The target was a HEPN domain-containing protein from Candidatus Gottesmanbacteria bacterium.

Target sequence: MNTYIALSSLAMDLDRVSIGLYRKSYKMADRFAEEALKRRREIDGKKVKPYIVKLLGDMERSLKSADNDRKAEDTLMYSTLFQNAALAIK

Starting nanobody, numbered sequentially along the chain: QVQLQESGGGLVQAGGSLRLSCAASGSISSNYAMGWYRQAPGKQRELVAVIVYGYPVYADSVKGRFTISRDNAKNTVYLQMDSLRPEDTAVYYCNARSLTRPAEGYWGQGTQVTVSS

Predicted starting complex, target first:
């Protein structure tokens, strides 16, 4: 998997988690959270800067939280962060 | 417990500049993302800029016009806003959010930025 594509796909999945949580569409949010975790596993940590590796771990921790309001805010932030990281690789 | 206090908002003409400041009352560790969100009337709150682990990240709509910076010694984050447009009009909120403890986060009260045409 191309690292740019994996990070961009992750960012897109996280944006959909945030939207789903904001709309209280929890089944949608859960589905895209699972897709986000799948995309996370496809990212080779050797091909990104160390701070991105830390953020990937922090993002995983946030997705496991039961606090949906905070998770909606977190996933918006992580979506933006990983999209910016993807563009920086390109 | 941390309190965030924004300052520097106001009224400015299109093309002008403003500098927002957000001072934290307590110690904020390096594992917090700090930055700015904004909310216009009738719209959802959106991310503007954030510093995470020292790296600035920007929304596409503000890239090249806004600059975020952080002074860890002063527990303060700044947003320099240049080339302001009427669509930048919003309440700007400072945010500090733990990257390792997802339920832990702090919001400021907000500062109004109004850009007249």
């Amino acid at each position: 998997m191309n690292t740019y594509i994996a990070l961009s796909s992750l960012a897109m999945d996280l944006d959909r988690v945030s939207i789903g949580l904001y709309r209280k569409s929890y089944k949608m949010a859960d589905r895209f959270a699972e897709e986000a975790l799948k995309r996370r596993r496809e990212i080779d940590g050797k091909k990104v800067k160390p701070y991105i590796v830390k953020l990937l771990g922090d993002m995983e921790r946030s997705l496991k939280s039961a606090d949906n309001d905070r998770k909606a805010e977190d996933t918006l932030m992580y979506s933006t962060l990983f999209q910016n990281a993807a563009l920086a690789i390109k | 417990q941390v309190q965030l206090q924004e300052s520097g908002g106001g009224l400015v003409q299109a093309g002008g500049s403003l500098r927002l400041s957000c001072a934290a009352s307590g110690s904020i560790s390096s594992n917090y993302a700090m930055g700015w969100y904004r909310q216009a009337p009738g719209k959802q709150r959106e991310l503007v800029a954030v510093i995470v682990y020292g790296y600035p990240v920007y929304a596409d709509s503000v890239k090249g016009r806004f600059t975020i910076s952080r002074d860890n010694a002063k527990n303060t984050v700044y947003l320099q806003m240049d080339s302001l447009r009427p669509e930048d009009t919003a309440v700007y909120y400072c945010n500090a959010r733990s990257l390792t403890r997802p339920a832990e986060g702090y919001w400021g009260q907000g500062t109004q930025v109004t850009v007249s045409s």

All structures, and all judgments of whether a change helped, hurt or preserved binding, were computed rather than measured.

The first mutant had arginine in place of Tyr55, in the nanobody's CDR2. Our calculations indicated that this was neutral toward complex formation. Like the tyrosine, the arginine lay against the target's Tyr51, though it brought a positive charge near the target's Lys49. Its long side chain apparently stood in for the ring, and the starting design remained the incumbent, or best design so far.

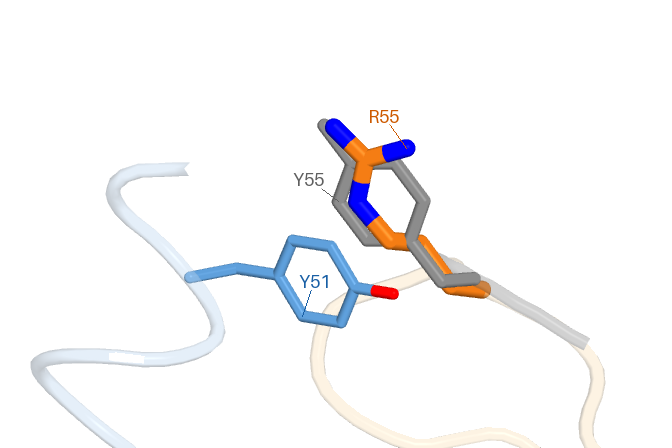
Arginine in place of Tyr55 beside the target's Tyr51, with the old side chain gray, the new one orange and target residues blue. In every panel, a dashed line is a polar contact in that particular model; a bond that most other predictions lack is treated as absent in the text.

Next came valine in place of Leu99, in CDR3. Predicted binding resembled that of the incumbent. Leucine had touched the target's Asp58 and Tyr78, whereas the shorter valine reached only Asp58, suggesting that the Tyr78 contact contributed little.

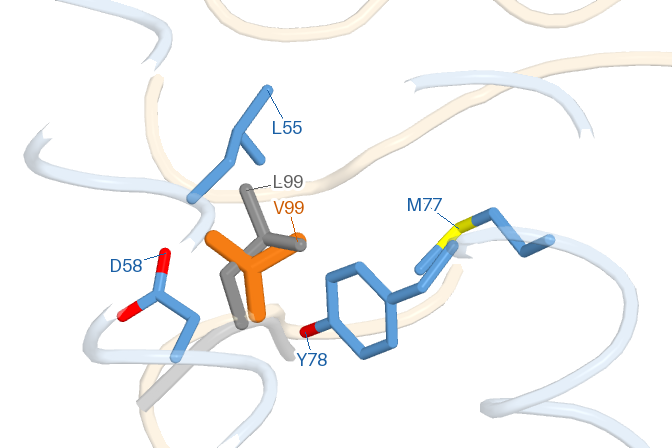
Valine in place of Leu99, with the target's Leu55, Asp58, Met77 and Tyr78.

One mutant combined tryptophan in place of Tyr53 with leucine in place of Tyr55. Per the model, binding fell far below the incumbent's. Both CDR2 tyrosines had rested on the target's Tyr51, and Tyr53 had also packed against its Lys54 and Leu55 and hydrogen-bonded to its Asp58. The mutant could not be placed reliably, and neither change could be blamed individually.

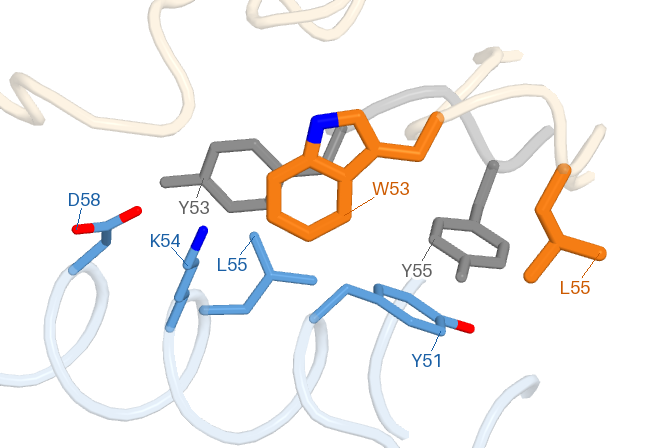
Tryptophan in place of Tyr53 and leucine in place of Tyr55, with the target's Tyr51, Lys54, Leu55 and Asp58.

Isoleucine in place of Leu99, benchmarked against the incumbent, ranked about equally for predicted binding. Like valine, it kept the contact with the target's Asp58 and lost the one with Tyr78. The exact shape of an aliphatic side chain here seemed to matter little.

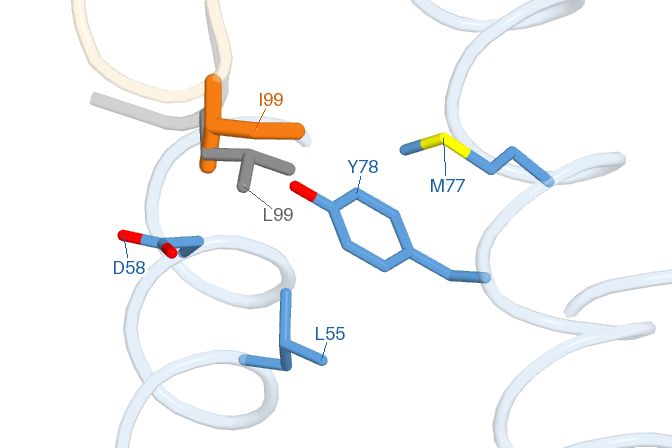
Isoleucine in place of Leu99, with the target's Leu55, Asp58, Met77 and Tyr78.

Tryptophan in place of Tyr53 was then tried alone, and our calculations indicated that it disfavored complex formation. No dependable pose emerged, but the bulkier ring lacks the hydroxyl that probably bonded to the target's Asp58. The decline was milder than in the double mutant, implying that the nanobody's Leu55 had added to that loss.

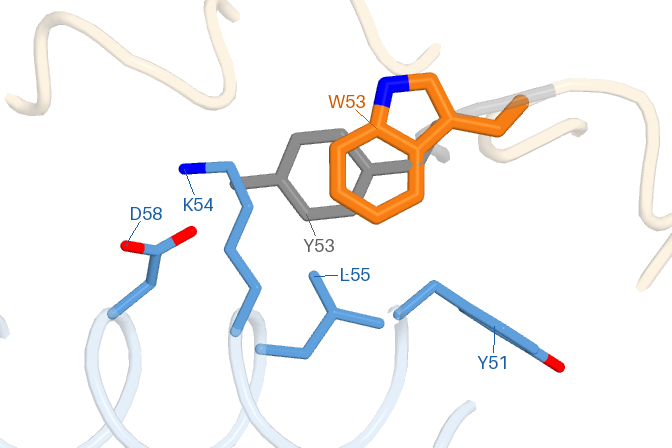
Tryptophan in place of Tyr53, with the target's Tyr51, Lys54, Leu55 and Asp58.

Another mutant paired phenylalanine in place of Ala33, in CDR1, with isoleucine in place of Tyr53. Its predicted binding trailed the incumbent's by a wide margin, and its placement was uncertain. Ala33 had only grazed the target's Met77, where a large ring might not fit, while isoleucine could not supply the hydrogen bond to Asp58. Either change could have been responsible.

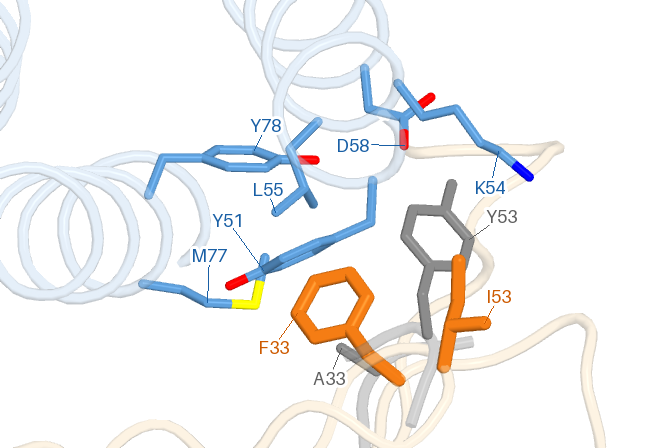
Phenylalanine in place of Ala33 and isoleucine in place of Tyr53, overlaid on the earlier pose with the target's Tyr51, Lys54, Leu55, Asp58, Met77 and Tyr78.

With histidine in place of Arg97 and aspartate in place of Gly105, both in CDR3, modelled binding moved downward from the incumbent's. Arg97 had formed salt bridges with the target's Glu73 and Asp74 and packed on Met77; Gly105 had only brushed the target's Arg70. A short, mostly uncharged histidine would struggle to keep those bridges, although the paired changes and an unreliable pose left the cause open.

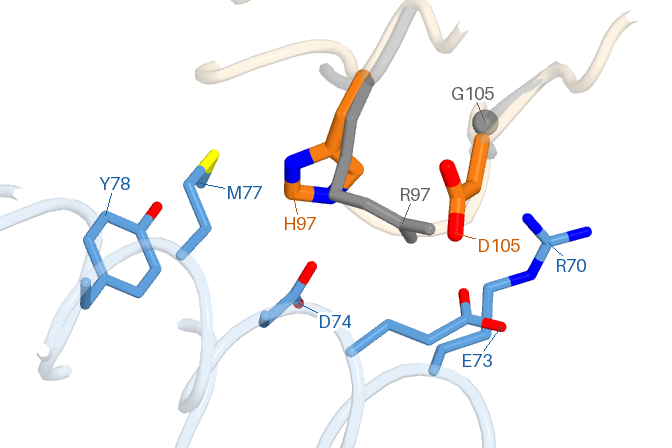
Histidine in place of Arg97 and aspartate in place of Gly105, overlaid on the earlier pose with the target's Arg70, Glu73, Asp74, Met77 and Tyr78.

Glutamine in place of Pro102, in CDR3, ranked above the incumbent for predicted binding and replaced it. Proline had leaned on the target's Arg61. Glutamine instead met Ser62, Ser65 and Arg70, with a backbone hydrogen bond to Arg70 and another hydrogen bond to Asp74. Elsewhere, the nanobody's Arg45 gained a salt bridge with the target's Glu73, its Val50 reached Met77, and its Arg97 packed on Arg70. A flexible, polar residue seemed to suit this polar patch.

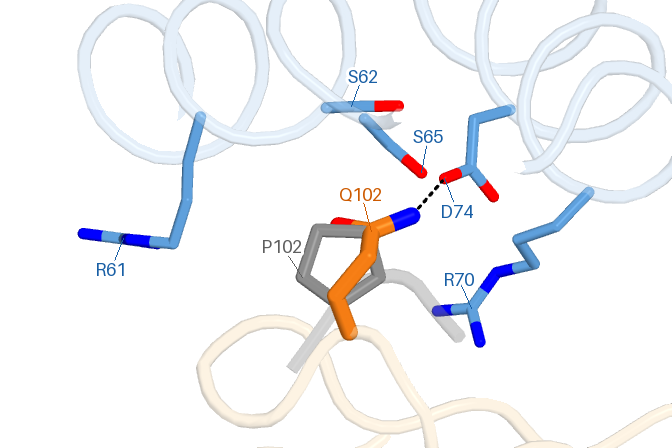
Glutamine in place of Pro102, with the target's Arg61, Ser62, Ser65, Arg70 and Asp74.

Aspartate in place of Tyr55 was tested together with glycine in place of Arg101, in CDR3. Our calculations indicated that the pair strongly disfavored complex formation, and they yielded no trustworthy pose. Aspartate offers little surface to cover the target's Tyr51. Arg101 had scarcely met the target's Arg70, but glycine might have loosened the loop, so both changes remained suspects.

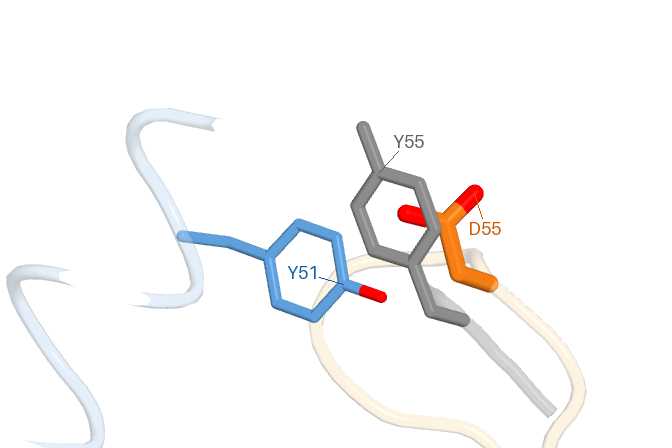
Aspartate in place of Tyr55, beside the target's Tyr51.

Aspartate in place of Gly105 returned on its own. Predicted binding surpassed the incumbent's, and the change was carried forward. The new side chain packed against the target's Arg70, plausibly helped by their opposite charges. The gain came even though the nanobody's Val50, Glu104 and Trp107 each lost a contact. It also pointed toward histidine as the problem in the earlier pairing, although the background now included Gln102.

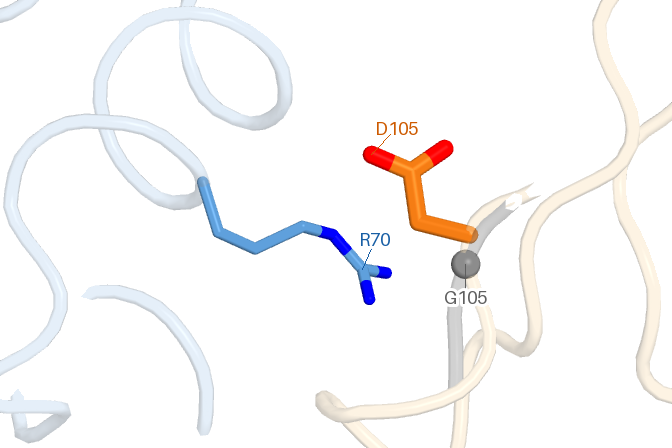
Aspartate in place of Gly105, beside the target's Arg70.

With phenylalanine in place of Tyr58, in CDR2, modelled binding moved neither up nor down appreciably, and the incumbent stayed. Both residues hydrogen-bonded to the target's Asn84 through the backbone, which probably made the hydroxyl dispensable. The nanobody's Trp107 regained contact with the target's Glu73, to no evident benefit.

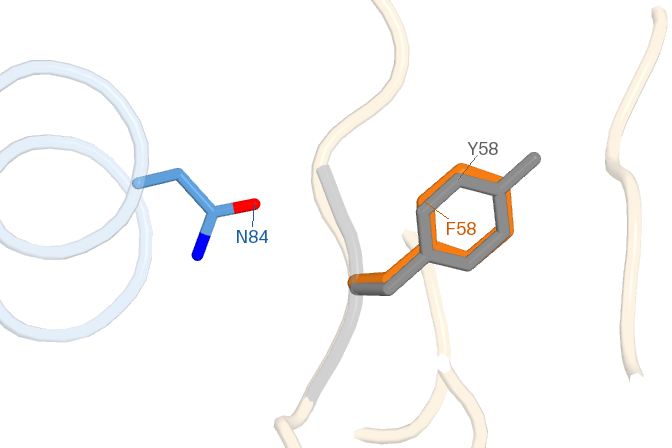
Phenylalanine in place of Tyr58, beside the target's Asn84.

Proline in place of Leu99 ranked far higher than the incumbent for predicted binding and took over from it. Proline kept the backbone hydrogen bond to the target's Arg61 that leucine made by this stage, and added packing on Asp58. The nanobody's Tyr37 and Val50 gained contacts with the target's Glu73 and Met77, respectively, while its Leu47 and Val52 lost some. Since valine and isoleucine had also touched Asp58 without benefit, the likelier explanation was that proline's ring held CDR3 in a favorable shape.

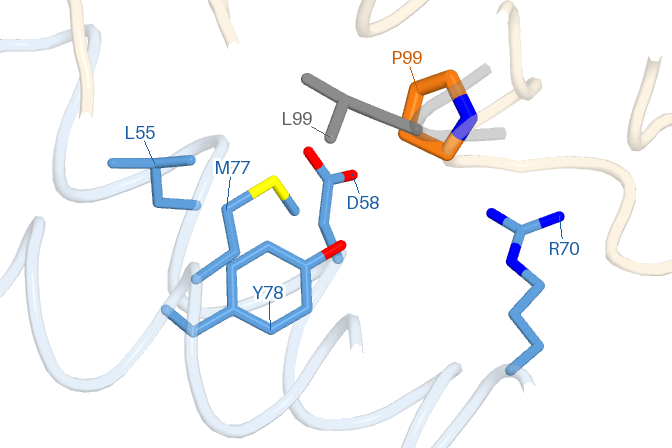
Proline in place of Leu99, with the target's Leu55, Asp58, Arg70, Met77 and Tyr78.

The following mutant carried glycine in place of Tyr53 and phenylalanine in place of Thr100, in CDR3. Our calculations indicated that it formed the complex far less favorably than the incumbent, with no clear docking position. Glycine removed the side chain that had engaged the target's Lys54, Leu55 and Asp58, whereas Thr100 had hardly reached Arg61. Losing the tyrosine was the more plausible cause, though it was not isolated.

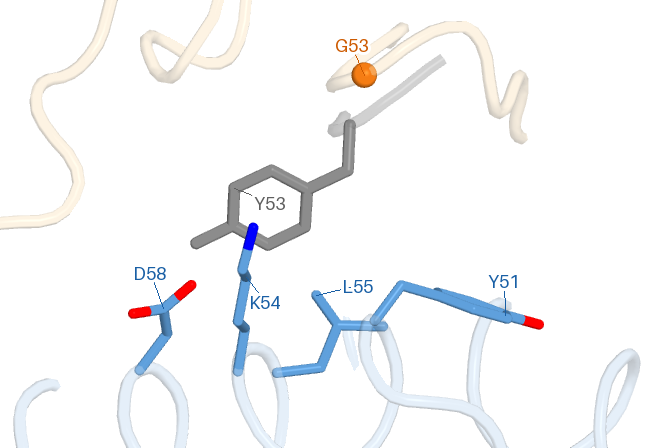
Glycine in place of Tyr53, overlaid on the earlier pose with the target's Tyr51, Lys54, Leu55 and Asp58.

With histidine in place of Thr100, predicted binding resembled the incumbent's, and the change was not kept. A glancing contact with the target's Arg61 became a hydrogen bond, but such a bond may gain little if it merely replaces one to water.

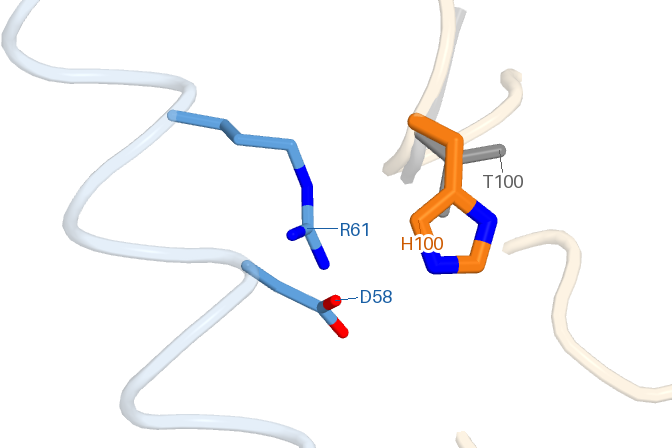
Histidine in place of Thr100, with the target's Asp58 and Arg61.

Aspartate in place of Gln102 moved binding below the incumbent's, per the model. The backbone hydrogen bond to the target's Arg70 survived, and packing on Ser65 gave way to a hydrogen bond. These contacts did not explain the decline; one possibility was that a negative charge sat poorly near the target's Asp74.

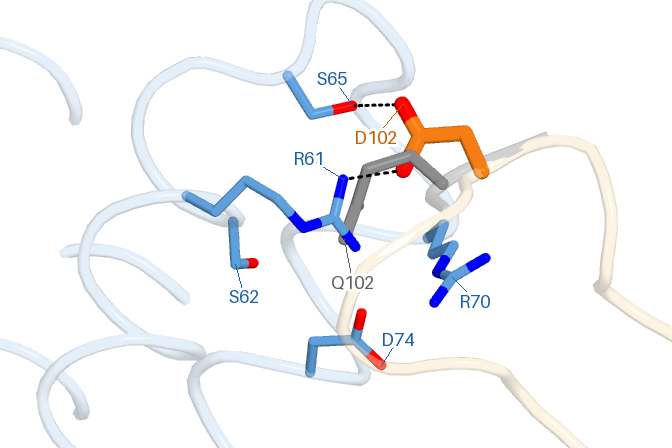
Aspartate in place of Gln102, with the target's Arg61, Ser62, Ser65, Arg70 and Asp74.

Tryptophan in place of Thr100 ranked level with the incumbent for predicted binding and was set aside. Its ring lay against the target's Arg61, which threonine had only skimmed. With histidine also neutral, this position appeared to accept larger side chains without rewarding them.

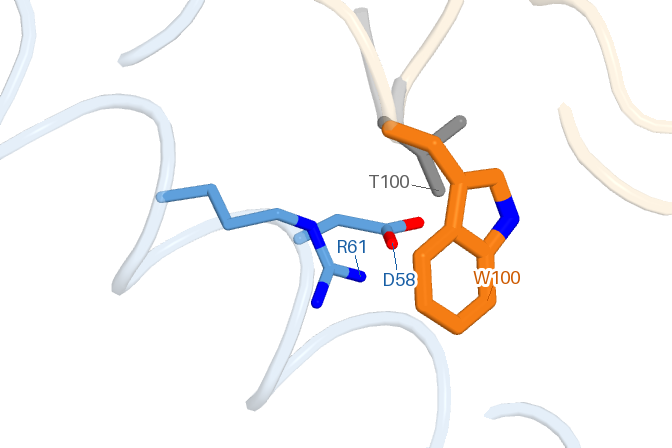
Tryptophan in place of Thr100, with the target's Asp58 and Arg61.

Isoleucine in place of Val52, in CDR2, arrived with asparagine in place of Arg101. Our calculations indicated that together they favored complex formation, making this mutant the incumbent. Valine had touched the target's Leu81, while isoleucine met its Leu55. Asparagine, like arginine, only grazed the target's Arg70, but it removed a positive charge from that neighborhood. Better hydrophobic fit or less repulsion could each have helped, despite the nanobody's Asp105 now lying near the target's like-charged Asp67.

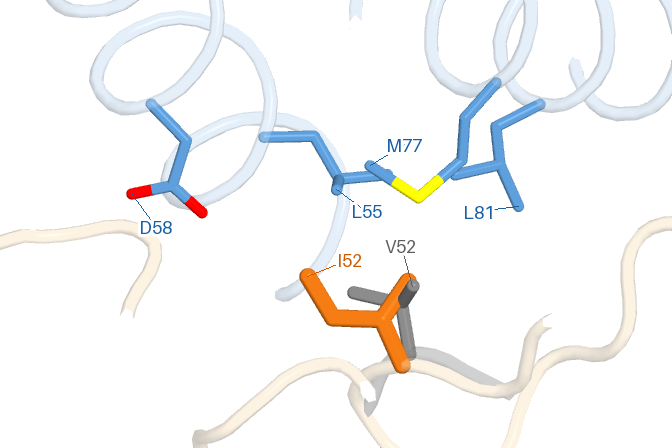
Isoleucine in place of Val52, with the target's Leu55, Asp58, Met77 and Leu81.

With tyrosine in place of Arg97 and threonine in place of Ser98, predicted binding lagged far behind the incumbent's. Arg97 had bridged the target's Glu73 and Asp74, and Ser98 had made a backbone hydrogen bond to Arg70. Tyrosine cannot form salt bridges, and a branched threonine might have disturbed the loop. The pose was too uncertain to separate these effects.

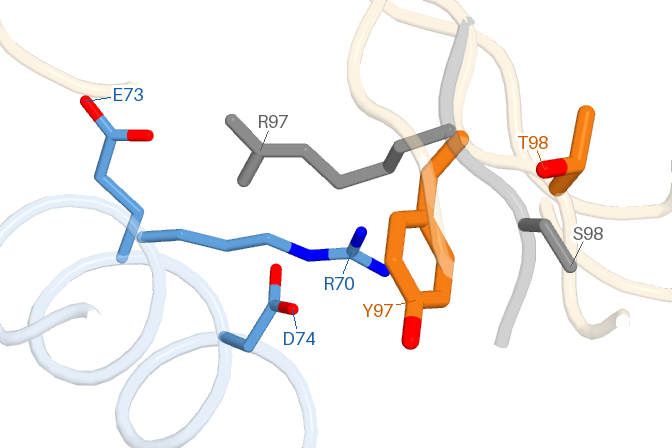
Tyrosine in place of Arg97 and threonine in place of Ser98, overlaid on the earlier pose with the target's Arg70, Glu73 and Asp74.

Glutamine in place of Arg97 sent modelled binding far below the incumbent's. The salt bridges with the target's Glu73 and Asp74 vanished, and the nanobody adopted a different pose, with glutamine touching and hydrogen-bonding to the target's Lys49. This single change suggested that arginine's charge and reach anchored the original pose, even with the target's positive Arg70 close by.

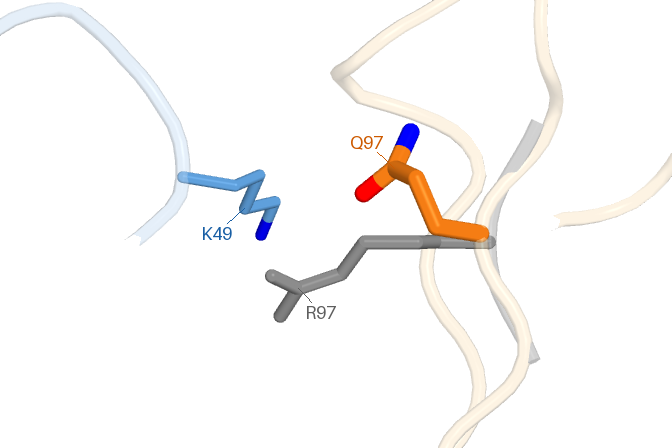
Glutamine in place of Arg97 beside the target's Lys49, with the old binder overlaid on the new pose.

The best design overall carried Ile52, Pro99, Asn101, Gln102 and Asp105. It was predicted to bind far better than the starting nanobody, through a confidently modelled interface.

Final sequence: QVQLQESGGGLVQAGGSLRLSCAASGSISSNYAMGWYRQAPGKQRELVAVIIYGYPVYADSVKGRFTISRDNAKNTVYLQMDSLRPEDTAVYYCNARSPTNQAEDYWGQGTQVTVSS

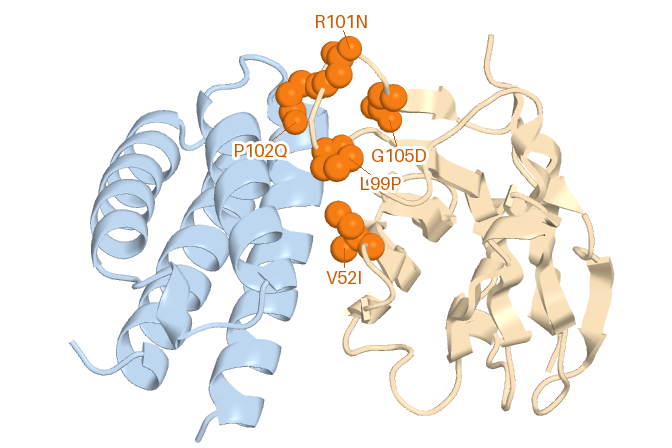
The final complex, with the target pale blue, the nanobody pale orange and the side chains that differ from the start as orange spheres.

For this target, the predictions favored two anchors on the nanobody: Arg97, pairing with the target's Glu73 and Asp74, and Tyr53, packing on its Lys54 and Leu55 and bonding to Asp58. Every mutant that replaced either fared worse. Around them, the nanobody's Leu47, Val50, Ile52 and Val57 supplied aliphatic cover for the target's Leu55, Met77, Thr80 and Leu81, while framework residues Tyr37 and Arg45 engaged Glu73.

In CDR3, the predictions favored a rigid proline at 99, a neutral glutamine at 102 and aspartate at 105, in a loop whose backbone hydrogen-bonded to the target's Arg70. Ile52 and Asn101 were supported only as a pair. Nanobody positions 58 and 100 tolerated the single changes tried, and position 55 accepted tyrosine or arginine against the target's Tyr51. The calculations argued against giving up either anchor, against aspartate at 102 and, less certainly, against leucine or aspartate at 55.